# Nanobody mutants against a DUF1636 domain-containing protein

The target was a DUF1636 domain-containing protein from Alphaproteobacteria.

Target sequence: MHTTLSICITCGMKQRDEQGNKLPNPESEKLAAATTTLLADTDIKVRLVRCISICDTPIAWALQHPQKHTSSFAPATTAEDLAATARAYHASPASKLPKKDMPPAIAPTIISRIPPTE

Starting nanobody, numbered sequentially along the chain: QVQLVESGGGLVQAGGSLRLSCGASGTSGRILNDGWYRQASGKQRELVASIDSDGRTLYADSVKGRFTISRDNAKNTVYLQMNSLKPEDTAVYYCKAYIFEDYGTYDYWGQGTQVTVSS

The two are predicted to dock like this:
Amino acid sequence: MHTTLSICITCGMKQRDEQGNKLPNPESEKLAAATTTLLADTDIKVRLVRCISICDTPIAWALQHPQKHTSSFAPATTAEDLAATARAYHASPASKLPKKDMPPAIAPTIISRIPPTE
Amino acid sequence: QVQLVESGGGLVQAGGSLRLSCGASGTSGRILNDGWYRQASGKQRELVASIDSDGRTLYADSVKGRFTISRDNAKNTVYLQMNSLKPEDTAVYYCKAYIFEDYGTYDYWGQGTQVTVSS
């Protein structure tokens, strides 16, 4: 069981390919690359995902673990803030990461915190 | 298919230098991040250095100041310059590429190259 950091690849994009799929947001790719680099010494999985339905405030992202609250955020700030939040989430014994343990810029961006199903 | 091939390993005396190279071929996607990892006999694989496509880096504390990761984007090649080598740096060194393709992200690993530092 591991922590996953998901970054929306299509957030803020209006352009589409021939099949009608939104083109990837280059800023999401840069954010994922930088965040992956900053977390390279951990087993936290960084991934790019298609739309998580928070398109009004690009870029949306989320933290997940089977035994913790799934937390979603928008807009993303810096890769440093994302990585620091993921480390705190991963290391915390709490199911819901206390806001005081987040970088100051992250707490105001919380969109949802969904309890684990078990 | 993506293939990563390491080169530049070998035997060197303590205090010496080596430069590792990892060439990537067969990629249809964008390499977002490259890394060097090492595994000493009987130990778990550990991060040595990581670099993203914009040049942002992360180093393990044990190598900071001695090792430098760099990329040549035109050649799809990542390098690890290893200076002031210590016997503790003896390990198999693996390169890794984090690639975005087909709306997914994937890790690819090389086969590894042996580095041996004698006292």

All structures and binding outcomes described here came from calculation, and none was measured in an experiment.

1. The first mutant carried I51P in the nanobody's CDR2, and its predicted binding was weaker. Neither it nor the starting design settled into a reliable position on the target, so contacts could not explain the difference. Proline lacks a backbone NH and may have strained the local fold. The starting design remained the parent sequence.

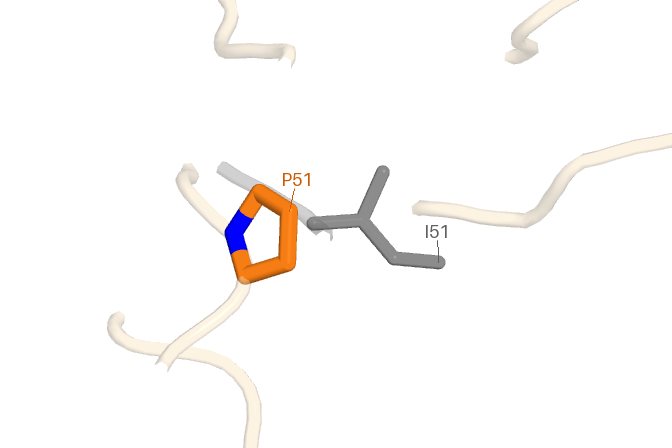
I51P, with the old binder overlaid on the new pose, the old side chain in gray and the new in orange; target residues, blue in these close-ups, are too distant to appear here. Here and below, any dashes link polar atoms that lie close in one sampled model; a bond that most other predictions lack is treated as absent in the text.

2. With G104Y in CDR3, predicted affinity increased sharply. The nanobody now had a credible pose, in which Y104 grazed target L48 and R50. Such light contact hardly accounted for so large a gain. Glycine is very flexible, so tyrosine may also have steadied CDR3 in a shape that suited the target. This mutant became the parent sequence.

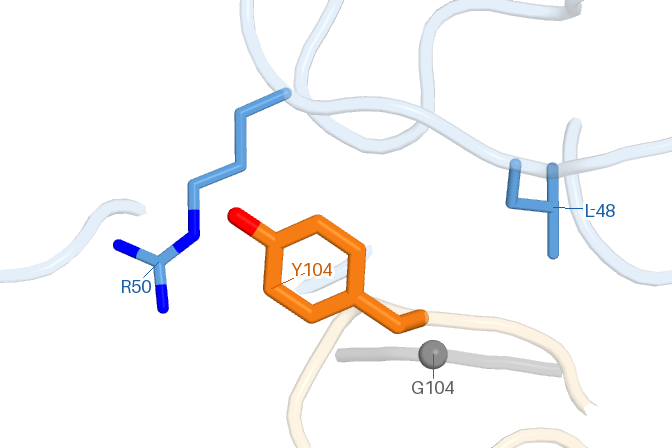
G104Y beside target L48 and R50.

3. The CDR2 replacement D54E left predicted binding about the same. D54 had only brushed K30 on the target helix, whereas the longer glutamate packed against it and formed a salt bridge. Water competes for exposed charges, and holding flexible side chains still has a cost, which could explain why the new pair brought no clear benefit. D54 was retained.

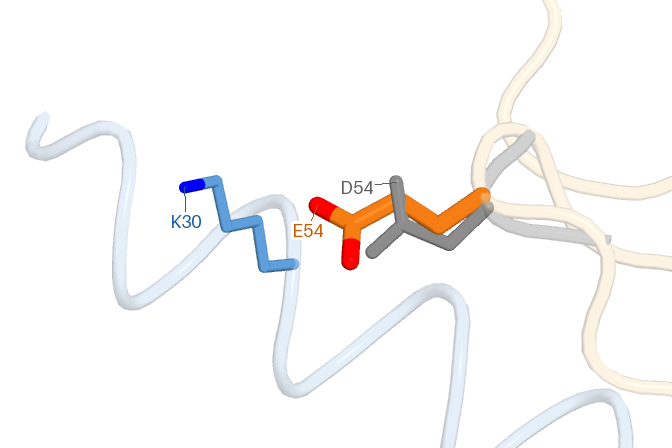
D54E and target K30.

4. Combining R30L in CDR1 with Y98R in CDR3 was strongly disfavored by the calculation. In the parent sequence, binder R30 formed a salt bridge with target E29, while Y98 lay against target T36 and V46 and hydrogen-bonded to the V46 backbone. The mutant had no dependable pose. Leucine cannot pair with a carboxylate, and arginine is a poor copy of an aromatic ring, so either replacement could have been responsible. Neither was kept.

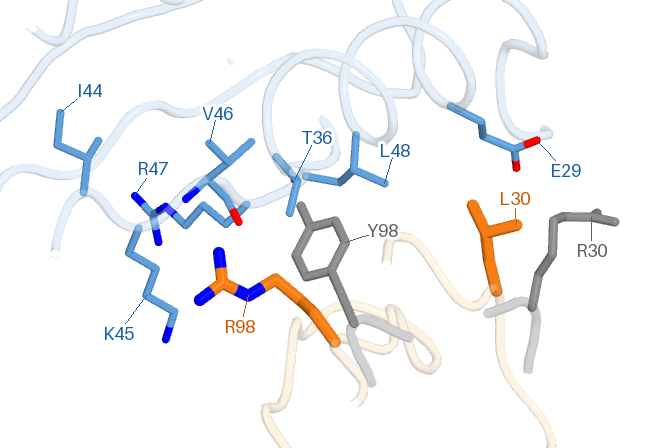
Y98R and R30L, with target E29, T36 and I44 through L48.

5. A mutant with S50R in CDR2 and Y103W in CDR3 was predicted to bind far more weakly, and it could not be placed reliably on the target. Binder S50 had been in light contact with target T37 and A40. Y103 had nestled among target I9, T10, K22, P24 and R50, with a hydrogen bond to the K22 backbone. Both new side chains were larger and may have crowded their sites, though their effects could not be separated. The parent sequence stood.

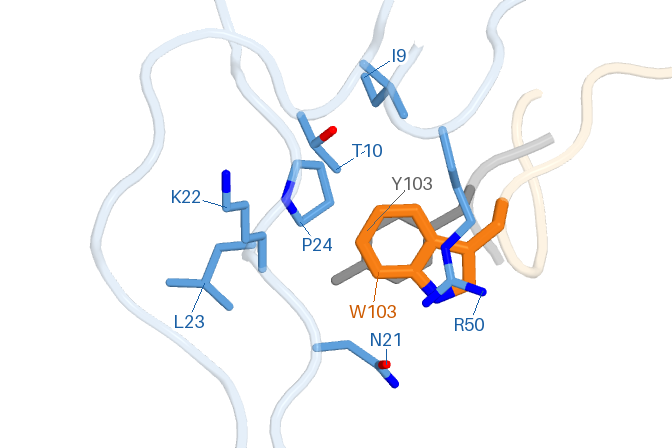
Y103W among target I9, T10, N21 through P24 and R50.

6. Together, S50A and S53T in CDR2 were expected to enhance affinity. Binder A50 skimmed target T37 and A40 much as serine had. T53 made no consistent contact, where S53 had grazed target A33, and binder N33 stopped packing against target T36. These contacts did not explain the gain. Shedding a hydroxyl at position 50 may have made that spot easier to bury, but neither replacement was tested alone. Both entered the parent sequence.

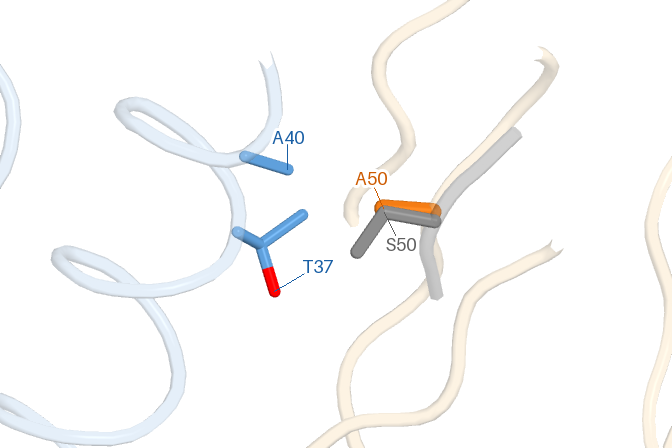
S50A near target T37 and A40.

7. When L58P in CDR2 was paired with Y103E in CDR3, predicted affinity decreased steeply. L58 had rested on target A40 and D41, whereas proline rested on target T37, as binder D52 now also did. E103 packed against target R50 and formed a salt bridge with it, but gave up tyrosine's contacts with target I9, T10, K22 and P24, including the backbone hydrogen bond. The charge pair apparently could not offset the combined losses, and proline may also have distorted CDR2. The mutant was dropped.

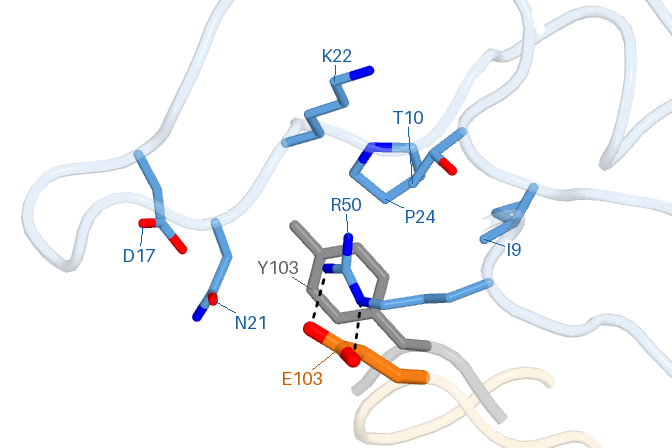
Y103E with target I9, T10, D17, N21, K22, P24 and R50.

8. R30H alone, in CDR1, gave weaker predicted binding. Arginine's salt bridge with E29 on the target helix gave way to a hydrogen bond from histidine. Histidine is shorter and mostly uncharged at neutral pH, which suggested that this site benefited from a positive charge with a long reach. The binder kept R30.

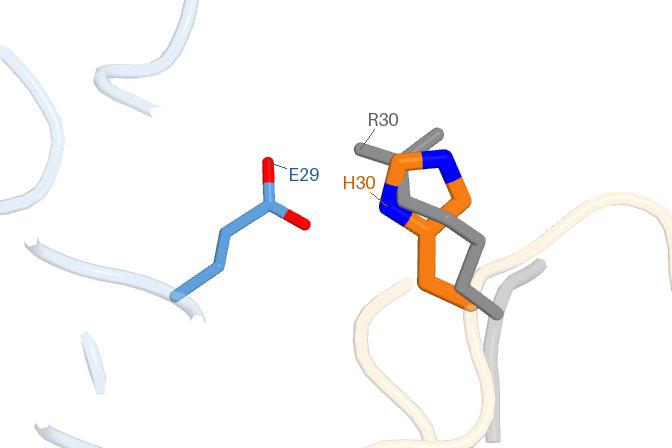
R30H facing target E29.

9. The CDR2 replacement R56F was expected to reduce affinity greatly. R56 had stretched along target A34 and L38 and formed a salt bridge with target E80. Phenylalanine packed on target T37 and L38 instead, with no charge to offer E80. Elsewhere, binder N33 regained target T36, while L58 lost target D41. The missing salt bridge, an awkward fit for the rigid ring, or both could have contributed. The parent sequence was unchanged.

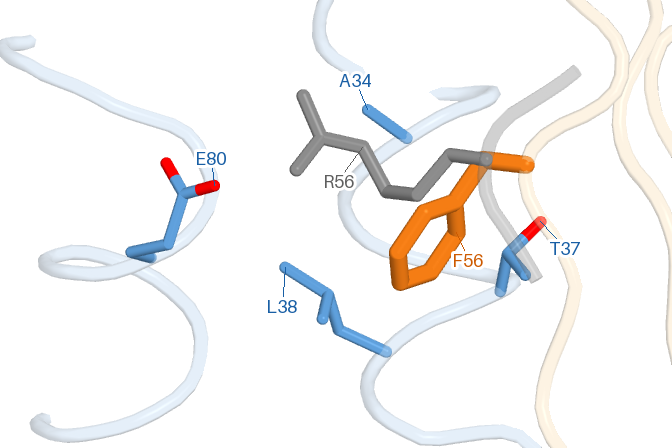
R56F with target A34, T37, L38 and E80.

10. For D52M in CDR2 combined with Y103E in CDR3, predicted binding was much weaker. D52 had sat against target A33, and Y103 against the target loops from I9 to R50, but the mutant had no trustworthy pose. Both mutants containing Y103E had now fared badly, which cast suspicion on losing the ring. Each carried a second replacement, however, so the share due to glutamate stayed uncertain. This pair was discarded.

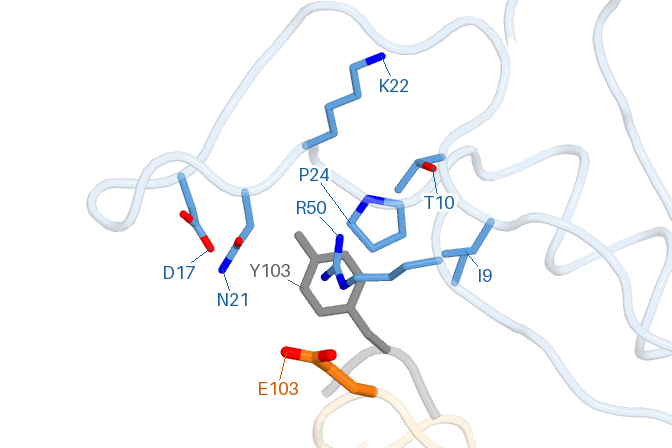
Y103E, shown with target I9, T10, D17, N21, K22, P24 and R50.

11. On its own, Y103Q in CDR3 was disfavored by the calculation. Glutamine made only glancing contact with target L48 and R50, in place of tyrosine's broad packing and its hydrogen bond to the target K22 backbone. Binder F100 also lost target P24, and T105 lost its hydrogen bond to the target L48 backbone. This single replacement suggested that tyrosine both filled its own site and held its CDR3 neighbors in place. Y103 stayed.

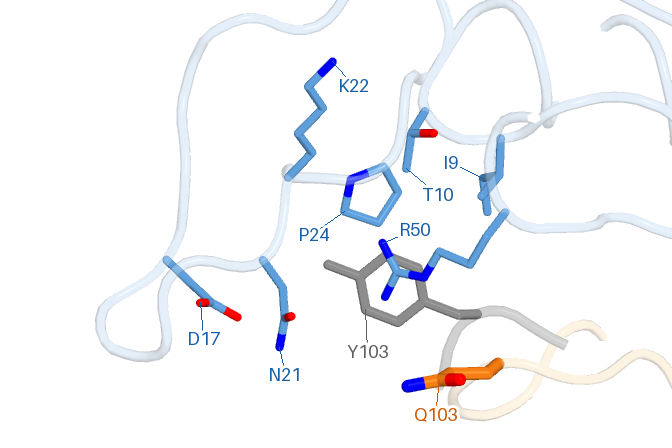
Y103Q amid target I9, T10, D17, N21, K22, P24 and R50.

12. With R56T in CDR2, predicted affinity was essentially unchanged. Like phenylalanine, threonine packed on target T37 and L38 and lacked the salt bridge to target E80. Binder D52 gained a hydrogen bond to the target A34 backbone, while Y103 lost packing on target T10 and K22, and T105 lost its bond to the target L48 backbone. The salt bridge therefore looked dispensable. Phenylalanine's poor result more likely reflected its bulk, or the absence of the compensating D52 bond. The parent sequence kept R56.

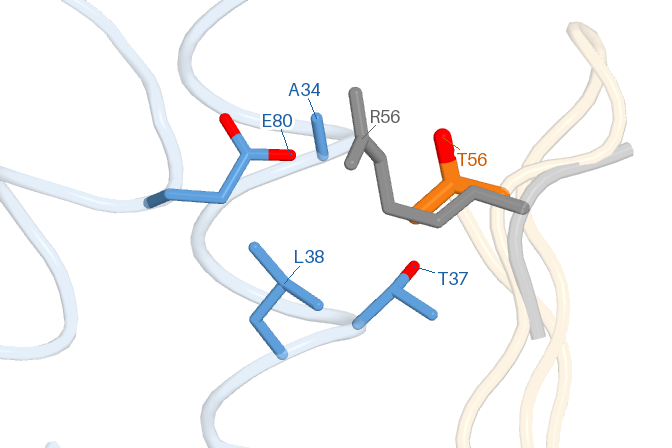
R56T with target A34, T37, L38 and E80.

13. The CDR1 mutant N33A was predicted to bind more tightly. Asparagine had hydrogen-bonded to target T37, while alanine lightly touched target A33, T36 and T37. A polar side chain must shed water to enter an interface, and its hydrogen bond does not always repay that cost. A methyl group may also have let the target helix sit more comfortably against the nanobody. This became the new parent sequence.

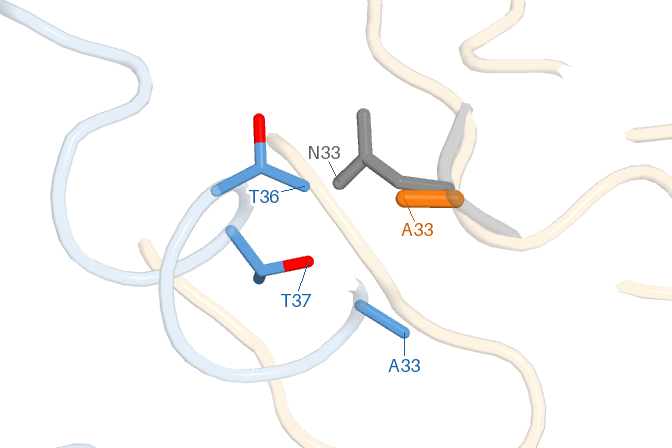
Binder N33A against target A33, T36 and T37.

14. At the same binder position, A33F caused a large decrease in predicted affinity. Alanine's light contacts with target A33, T36 and T37 were replaced by no convincing pose at all. Taken with the asparagine result, this pointed to a tight space against the helix, where small size mattered more than added hydrophobic surface. Alanine was retained.

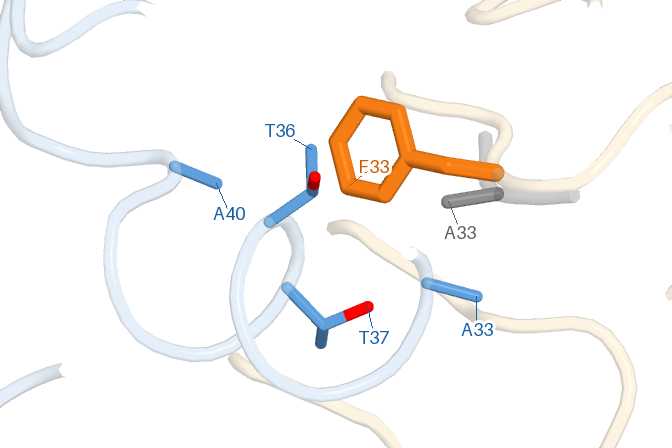
Binder A33F with target A33, T36, T37 and A40.

15. R56E in CDR2 together with Y98M in CDR3 was heavily disfavored by the calculation, and the pose became unreliable. R56 had packed on target A34 and L38 and paired with target E80, which glutamate might repel. Y98 had covered target A32, T36 and V46, and methionine had neither its flat ring nor a hydroxyl to offer the V46 backbone. Either explanation was plausible, and neither replacement was carried forward.

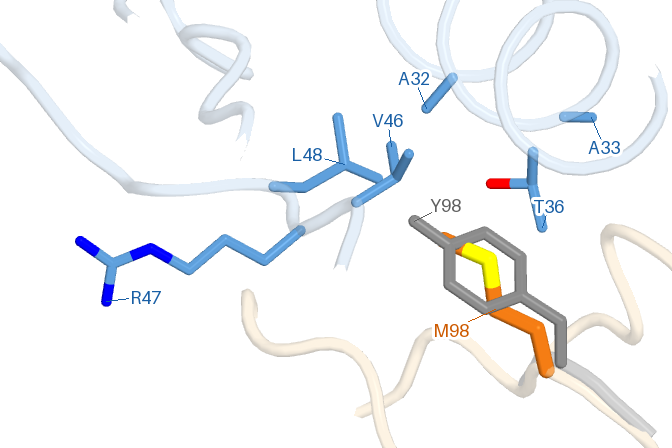
Y98M with target A32, A33, T36 and V46 through L48.

16. The CDR2 replacement I51L made little difference to predicted binding. Both side chains just reached target T37, and binder D52 picked up packing on target A34. Leucine preserves isoleucine's size and hydrophobicity and, unlike proline, its backbone NH, so the neutral result fitted a mainly structural role. I51 was kept.

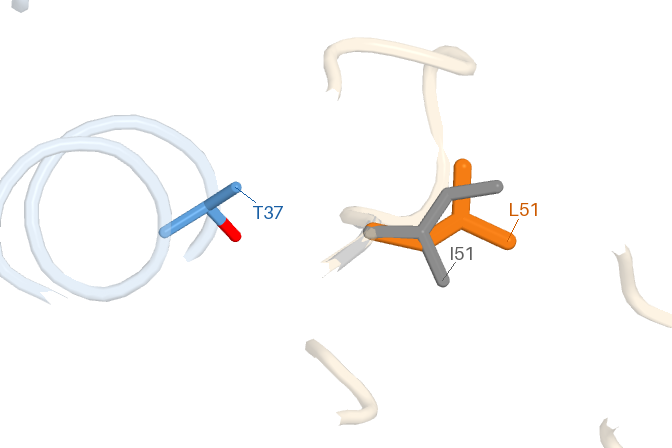
I51L near target T37.

The best design was the mutant from step 13, which carried N33A, S50A, S53T and G104Y. Its predicted binding was far stronger than that of the starting nanobody, and its interface was modelled with confidence.

Final sequence: QVQLVESGGGLVQAGGSLRLSCGASGTSGRILADGWYRQASGKQRELVAAIDTDGRTLYADSVKGRFTISRDNAKNTVYLQMNSLKPEDTAVYYCKAYIFEDYYTYDYWGQGTQVTVSS

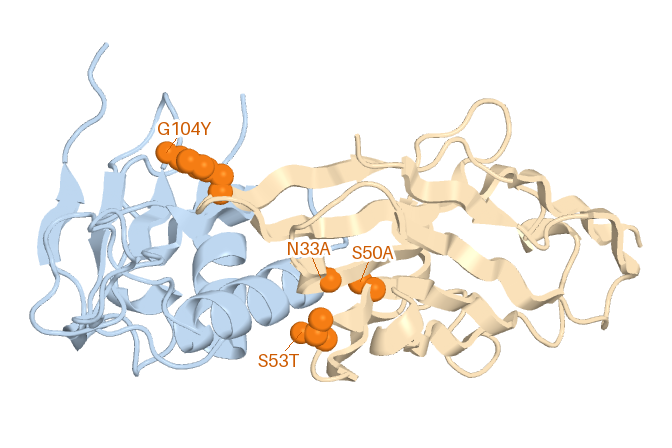
The final complex, with the target in pale blue, the binder in pale orange and the side chains that differ from the start as orange spheres.

On this target, the predictions favored an aromatic CDR3. Binder Y98 covered target A32, T36 and V46, F100 lay on target I9, P24, E29 and L48, and Y103 fitted among target I9, T10, K22, P24 and R50. Y98, Y103 and T105 also hydrogen-bonded to the target backbone at V46, K22 and L48, respectively. Tyrosine in place of glycine at binder position 104 gave the largest class of gain despite making little contact.

Along the target helix, the calculations preferred alanine at binder position 33 and, as a pair, A50 with T53. Arginine suited position 30, opposite target E29, while position 56 accepted arginine or threonine. Binder L32 and D52 packed on target A33, L58 on target L38 and D41, and framework residues Y37 and L47 met the target loop at A40 and D41.

The predictions argued against bulky rings at binder positions 33 and 56, proline at 51, histidine at 30 and glutamine at 103. Every mutant that replaced Y98 or Y103 was disfavored, although most carried a second replacement. New salt bridges alone were a poor guide to predicted affinity, and the results favored preserving the aromatic contacts while leaving room for the target helix.